Biochemist: The target is the MI domain of Arabidopsis MA3 domain-containing translation regulatory factor 3: EVKKKIADILNEYVETGETYEACRCVRELGVSFFHHEVVKRALVTALENHAAEAPVLKLLNEAASENLISSSQMVKGFSRLRESLDDLALDIPSARTKFGLIVPKAVSGGWLDASFGYPSGE

The starting nanobody is: DVQLVESGGGLVQPGGSLRLSCAASGFDQSKYIMGWFRQAPGKEREFIGAIVASLGIPWYAYSEKGRFTISRDNSKNTLYLQMNSLRPEDTAVYYCAAISLSSTNVLDMDYWGQGTLVTVSS

Modelled complex:
Amino acid sequence: EVKKKIADILNEYVETGETYEACRCVRELGVSFFHHEVVKRALVTALENHAAEAPVLKLLNEAASENLISSSQMVKGFSRLRESLDDLALDIPSARTKFGLIVPKAVSGGWLDASFGYPSGE
Amino acid sequence: DVQLVESGGGLVQPGGSLRLSCAASGFDQSKYIMGWFRQAPGKEREFIGAIVASLGIPWYAYSEKGRFTISRDNSKNTLYLQMNSLRPEDTAVYYCAAISLSSTNVLDMDYWGQGTLVTVSS
């Protein structure tokens, strides 16, 4: 299914560092409405694995700059991860810390809309 | 040279409040994430929360929800940590730290202050 293909793309990418190839594979999935799962899964990979931090940030930045992953899909992916942070923190002690530091990097880099940082329902 | 200088630490009774300051100089703070950490005796350094001057969006470690507030005075280039409802387990050396927004590191801070001691005891 599509989620398994996304996992395979990201696993391969973390191993090779080939950002262009990863973006090509995501584009060929042909499911732009599901790109938020690419975003969420990539972020989880960075939370789980220190070595994946730089590659993931590079991938998401490139995907945004190429207009591969839309702003709305980026926000949706980050939002879905935020909803999961309590559960992720059970297995990944640094999850909240890393997520909190990744968000401002993403906004400053132009790949995440600044409105994300203001949780609805204040 | 870059300097981060914490102040405002001291002895406070349980239930009390304390505001820490971090005077920052020597770098363009608009390009950095600034954060607070603490280290209790015999424990590893613990993330409290962070803020970006240019975005004004604070982010906190889950465990300190609602008791601590991070803010920044742009006119004074000063980062603050307001701590309320203090408990003996909040006793620690508190550090401010900074990492570049453009850095691919997520948790390895570029700069650290020297720390200010907070003791919560009756």

How does it sit?

Structural biologist: Mostly against helices. With each chain numbered sequentially, not by antibody convention, CDR3 reaches target E53, T97, K98, L101 and K105. Binder I33 lies against target P104 and K105, while CDR2 covers target F99, G100, V107 and Y118. All structures and binding outcomes here come from computation rather than measurement.

Biochemist: What about L to G at position 55 with I to L at position 99?

Structural biologist: The variant scores level with the start, which remains the incumbent, our best so far. Glycine gives up target V107, and residue 99 still grazes target K105. The pose shifts, and new contacts elsewhere may compensate.

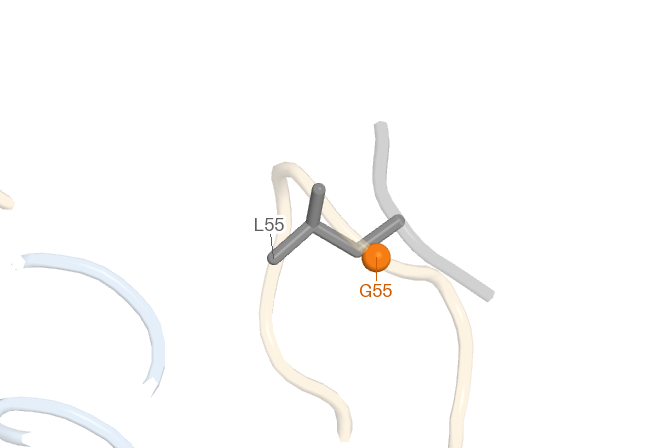
L to G at position 55, old binder overlaid on the new pose, with the old side chain gray, the new orange, and no target residue (otherwise blue) near enough to draw. The close-ups each come from a single predicted structure, whose polar contacts are dashed; some don't hold up in repeat predictions, and the text doesn't count them.

Biochemist: And L to V at position 55 with S to E at position 100?

Structural biologist: Predicted binding is about unchanged. Valine trades packing against target V107 for a brush with S108. Residue 100 keeps its backbone hydrogen bond to target K105, with no evident benefit from the added charge.

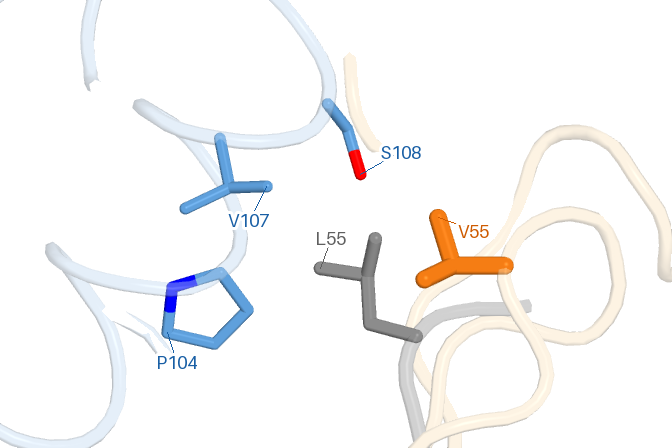
L to V at position 55, with target P104, V107 and S108.

Biochemist: W to E at position 59 and L to E at position 101?

Structural biologist: That scores below the incumbent. Tryptophan covered target F99 and G100, and leucine met target S108. Burying carboxylates there could be costly, but the variant has no reliable pose to interpret.

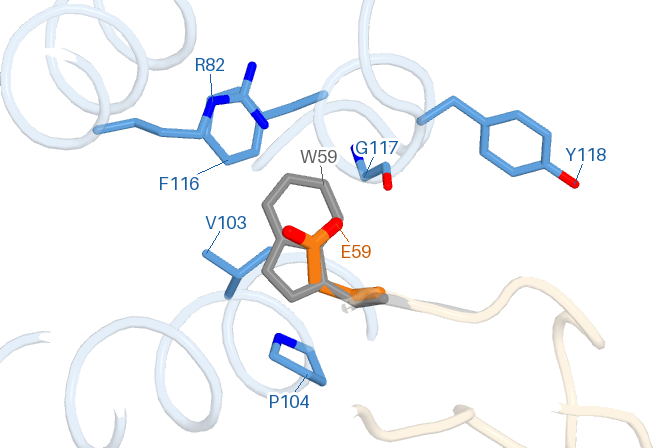
W to E at position 59, overlaid near target R82, V103 and F116.

Biochemist: I to G at position 99, plus M to I at position 109?

Structural biologist: It scores about the same. A light touch on target K105 and methionine's packing against target L101 both disappear, so neither seems essential here.

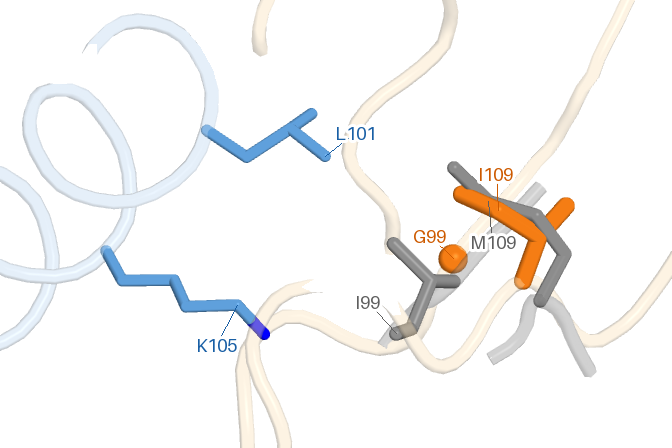
I to G at position 99 and M to I at position 109, with target L101 and K105.

Biochemist: How about P to A at position 58 and W to Y at position 59?

Structural biologist: Predicted binding is slightly stronger, making this the incumbent. Tyrosine rests against target V103 and G117, whereas tryptophan met F99 and G100. Residue 58 makes no consistent contact either way, though either mutation could contribute.

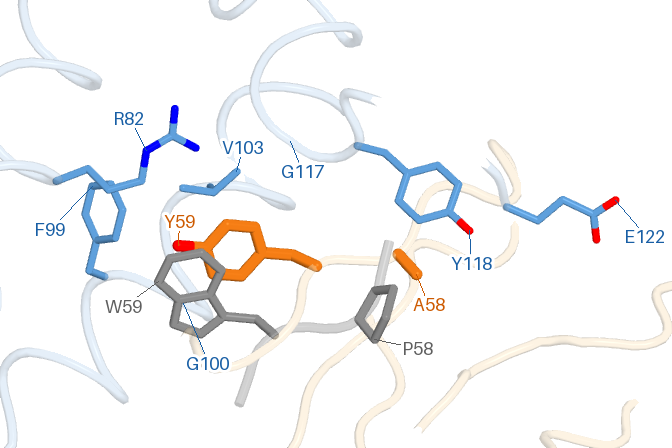
P to A at position 58 and W to Y at position 59, with target F99, V103 and G117.

Biochemist: A to P at position 58, with I to V at position 99?

Structural biologist: The two designs score alike, so alanine stays. Proline adds packing and a backbone hydrogen bond to target Y118, while valine loses a faint contact with target K105. This hints that tyrosine mattered more in the previous pair.

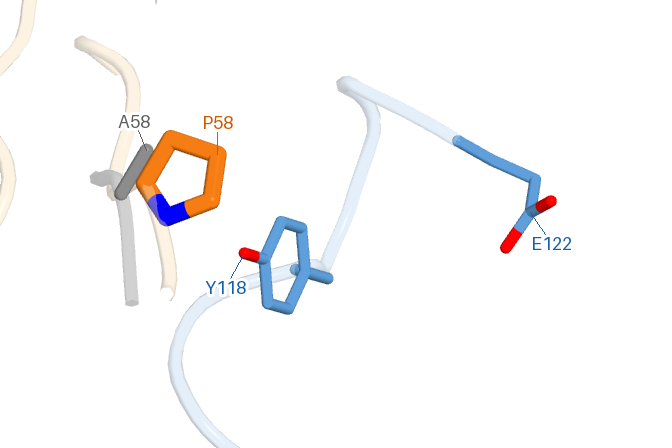
A to P at position 58, with target Y118 and E122.

Biochemist: S to W at position 103 and N to L at position 105?

Structural biologist: Predicted binding is weaker. Tryptophan reaches target N61, G109 and W111 in a shifted pose. The backbone hydrogen bond to target K105 passes from residue 103 to the leucine, and asparagine's bond to target H50 goes. Accommodating the bulky indole may be costly.

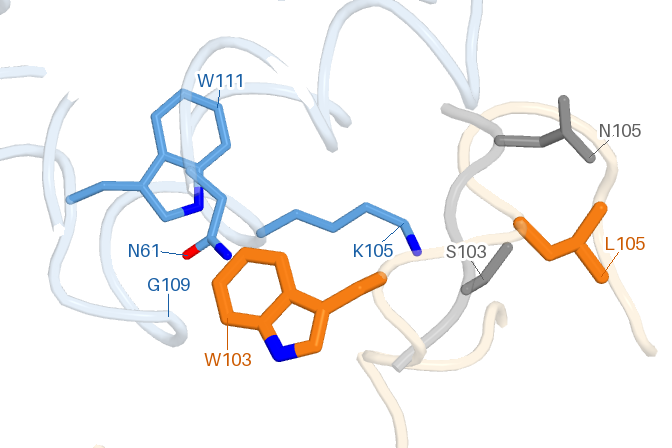
S to W at position 103 and N to L at position 105, overlaid near target N61, K105 and W111.

Biochemist: L to A at position 55 and N to W at position 105?

Structural biologist: It roughly ties the incumbent. Residue 55 stays marginal, while tryptophan swaps the bond to target H50 for packing on A54, L57, K58 and N61. The pose moves, and the extra contact brings no net gain.

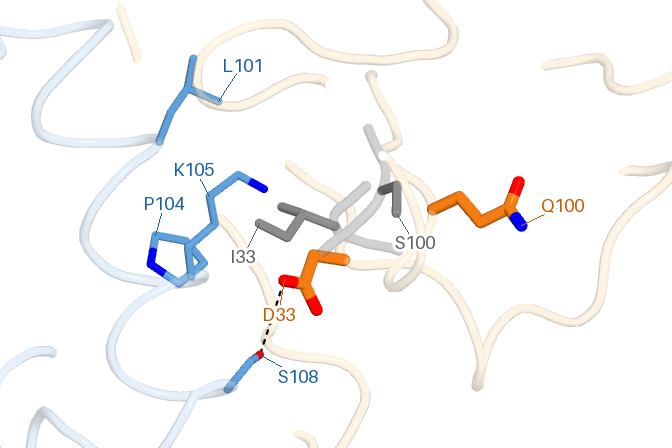
I to D at position 33 and S to Q at position 100, with target L101, P104, K105 and S108.

Biochemist: Going back one variant, what of I to D at position 33 with S to Q at position 100, which comes just before that pair?

Structural biologist: It scores below the same incumbent, with no dependable pose. Isoleucine lay against target P104 and K105, and serine made a backbone hydrogen bond to that lysine. Aspartate probably suits the nonpolar proline ring poorly, though glutamine may share the blame.

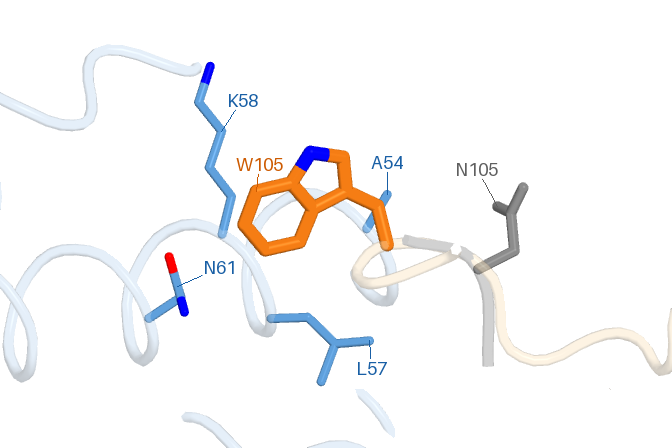
N to W at position 105, overlaid near target A54, L57, K58 and N61.

Biochemist: What happens with S to R at position 103 and N to Y at position 105?

Structural biologist: This scores above the incumbent and replaces it. Arginine preserves the backbone hydrogen bond to target K105. Tyrosine exchanges the bond to target H50 for packing against A54, L57 and K58, whose aliphatic surfaces plausibly suit a ring. Neither mutation can be credited alone.

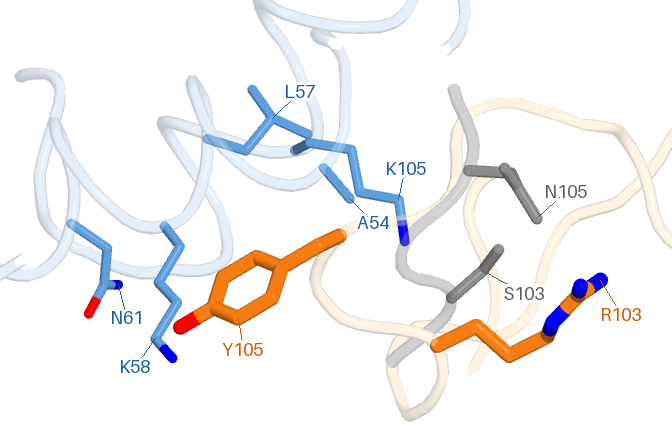
S to R at position 103 and N to Y at position 105, overlaid near target A54, L57, K58 and K105.

Biochemist: A to T at position 58 and T to N at position 104?

Structural biologist: Predicted binding hardly moves, and neither is kept. Threonine loses alanine's light contacts around target Y118. Residue 104 settles against target A54 instead of skimming L57 and K105.

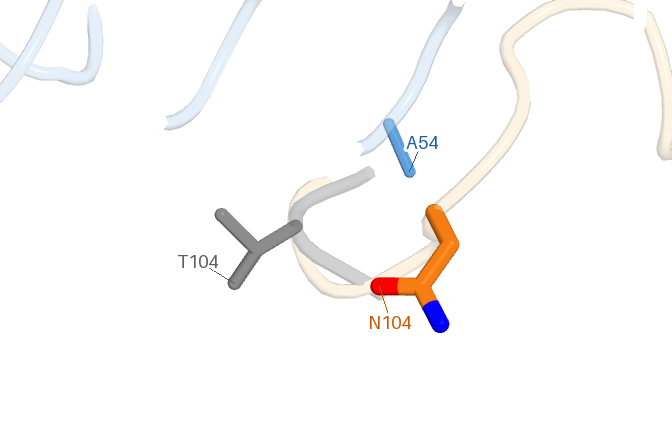
T to N at position 104, overlaid near target A54.

Biochemist: V to I at position 52 and D to I at position 108?

Structural biologist: It scores level, so the incumbent stands. In a shifted pose, the longer residue 52 adds target V107 to its P104 contact, while residue 108, previously without a stable partner, only grazes target H50.

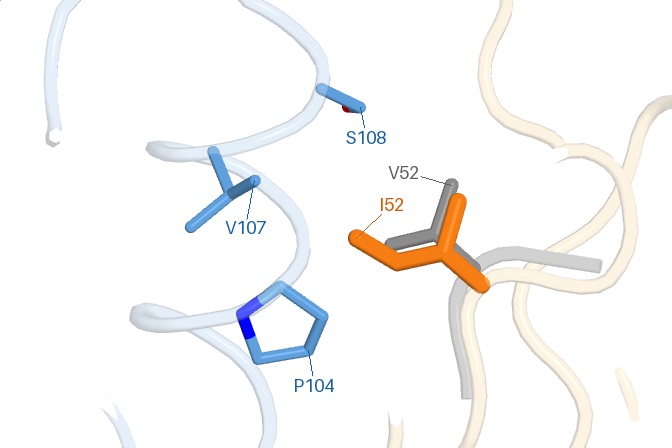
V to I at position 52, with target P104, V107 and S108.

Biochemist: K to T at position 31 and M to I at position 109?

Structural biologist: Predicted binding is stronger, and both carry forward. The contacts don't explain it: residue 31 has no lasting contact before or after, and isoleucine touches target L101 less than methionine does.

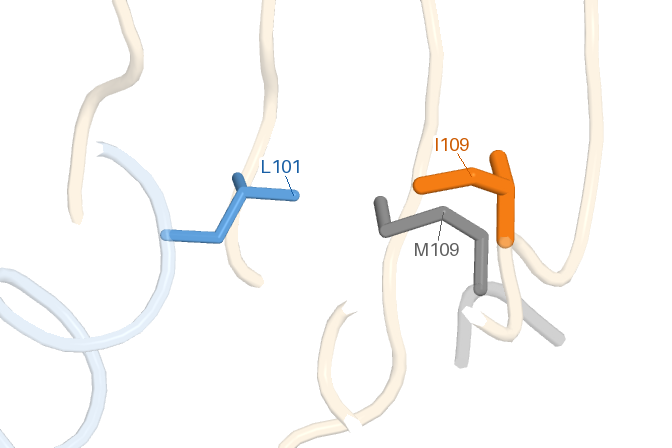
M to I at position 109, with target L101.

Biochemist: Y to W at position 59 and Y to S at position 105?

Structural biologist: That scores far below the incumbent, where binder Y59 now nestles among target R82, F99, G100, V103 and F116. Tryptophan spreads further, but binder A58 loses its backbone pairing with target Y118. Serine replaces ring packing on target H50 and E53 with hydrogen bonds to E53 and K105. Either loss could matter.

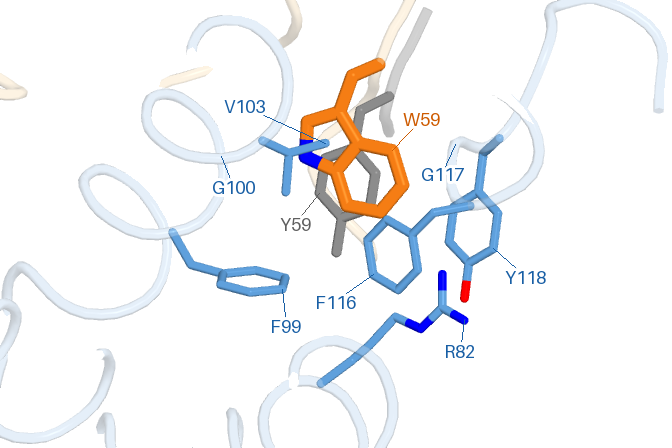
Y to W at position 59, with target F99, V103, F116 and Y118.

Biochemist: I to V at position 33 and V to I at position 106?

Structural biologist: Predicted binding weakens. The shorter residue 33 keeps target P104 but loses K105. Residue 106 abandons target K98, L101 and I102, and its backbone hydrogen bond moves from target E53 to K105. That niche may be too tight for isoleucine.

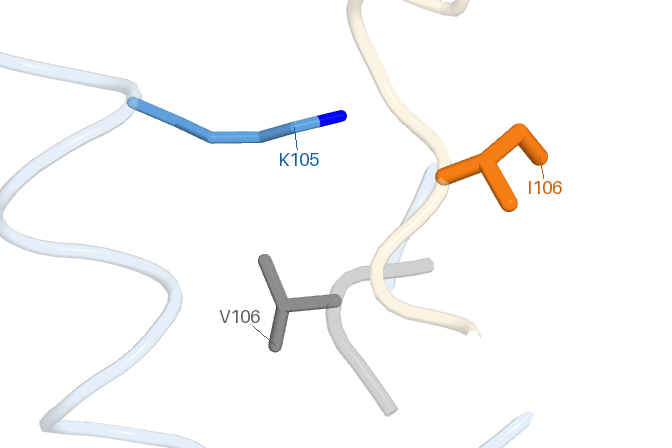
V to I at position 106, overlaid near target K105.

Biochemist: Y to W at position 59 with L to S at position 107?

Structural biologist: Predicted binding is far weaker. Serine loses leucine's packing on target T97 and K98, perhaps being too small and polar. Tryptophan gains a backbone bond to target G117, but the one between binder A58 and target Y118 goes again.

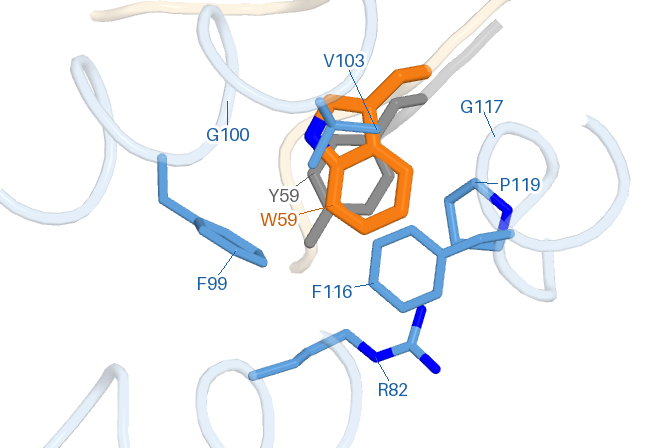
Y to W at position 59, with target R82, F116, G117 and P119.

Biochemist: Y to F at position 59 and T to Y at position 104?

Structural biologist: It scores far below the incumbent. Phenylalanine, lacking the hydroxyl, keeps target V103 but slides toward P104 and V107. Residue 104 trades its backbone bond to target K105 for contacts with A54, L57, K58 and N61. The pose shifts and framework packing on target T97 and L101 is lost, which may explain the drop.

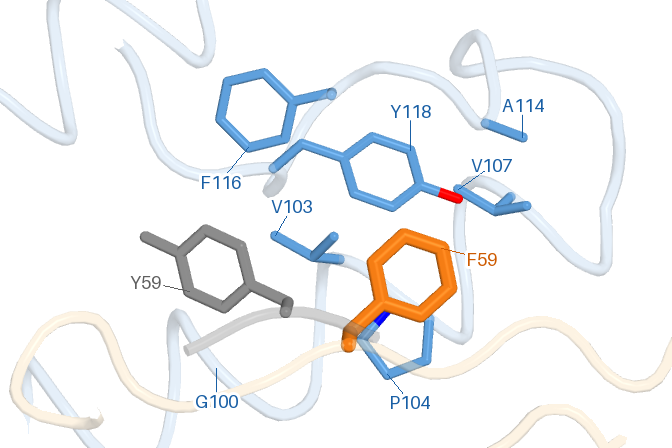
Y to F at position 59, with target V103, P104 and V107.

Biochemist: Y to W at position 59 with Y to R at position 105?

Structural biologist: This variant scores below the incumbent. Arginine finds no stable partner where tyrosine met target H50 and E53. Tryptophan leaves target R82, F99 and G100 as the pose moves, and binder A58 again loses target Y118, suggesting that the larger ring disturbs the neighboring backbone.

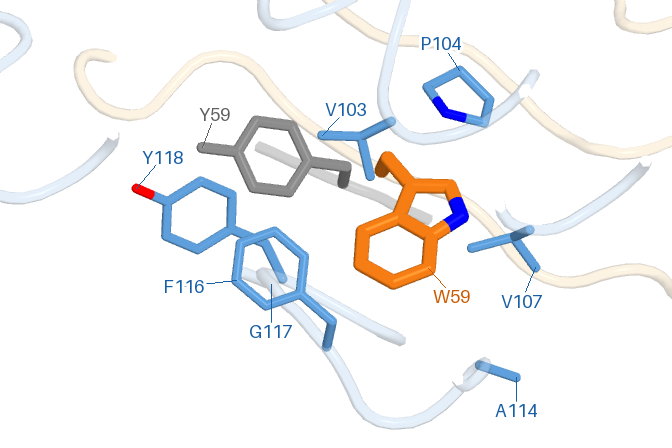
Y to W at position 59, with target V103, V107, F116 and Y118.

Biochemist: V to T at position 52 and A to P at position 53?

Structural biologist: Predicted binding is stronger, giving a new incumbent. Threonine keeps target P104 and adds V107, while proline brushes target S108, where alanine had no regular contact. Binder I57 also gains target V107. Proline may stiffen CDR2, but the mutations' contributions aren't separated.

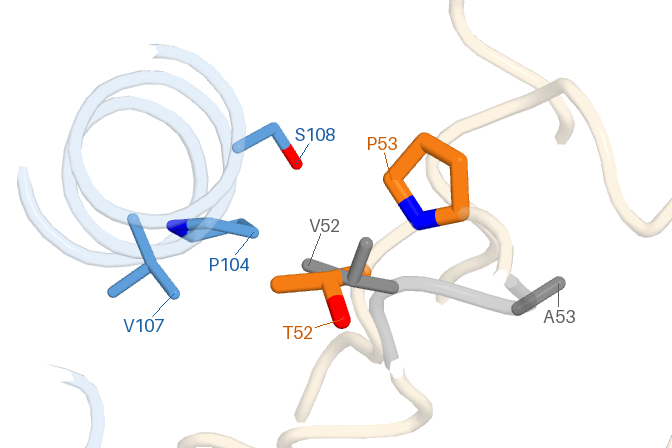
V to T at position 52 and A to P at position 53, with target P104, V107 and S108.

Biochemist: Which design is best overall?

Structural biologist: That one, which scores far above the start and has a confidently predicted interface. It carries T31, T52, P53, A58, Y59, R103, Y105 and I109: DVQLVESGGGLVQPGGSLRLSCAASGFDQSTYIMGWFRQAPGKEREFIGAITPSLGIAYYAYSEKGRFTISRDNSKNTLYLQMNSLRPEDTAVYYCAAISLSRTYVLDIDYWGQGTLVTVSS

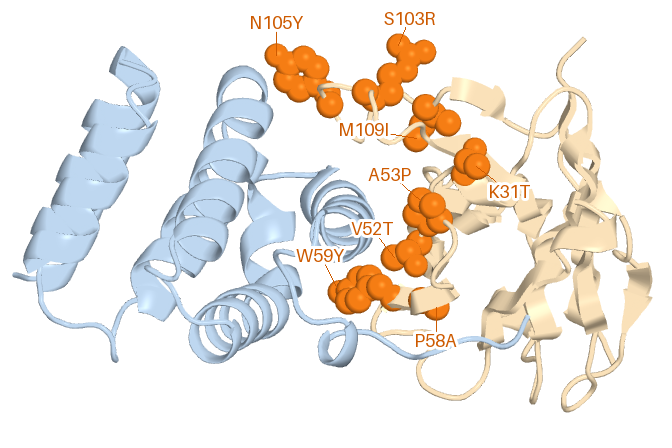
The final complex, target pale blue and binder pale orange, with side chains that differ from the start as orange spheres.

Biochemist: So what does this target want from a binder?

Structural biologist: The predictions favor well-fitted, largely nonpolar packing along its helices: binder I33 on target P104 and K105, binder V106 among target K98, L101 and I102, and binder L107, F37 and F47 around target T97. They favor tyrosine at binder positions 59 and 105, the T52 and P53 pair, and backbone hydrogen bonds to target E53, K105, Y118 and S120. Binder positions 55 and 99 seem tolerant.

Because the mutations come in pairs, the cautions are inferences: avoid acids at binder positions 33 and 59, other rings in place of Y59, extra bulk at 106, and serine at 105 or 107. More contact is not favored when it displaces the existing packing and backbone bonds.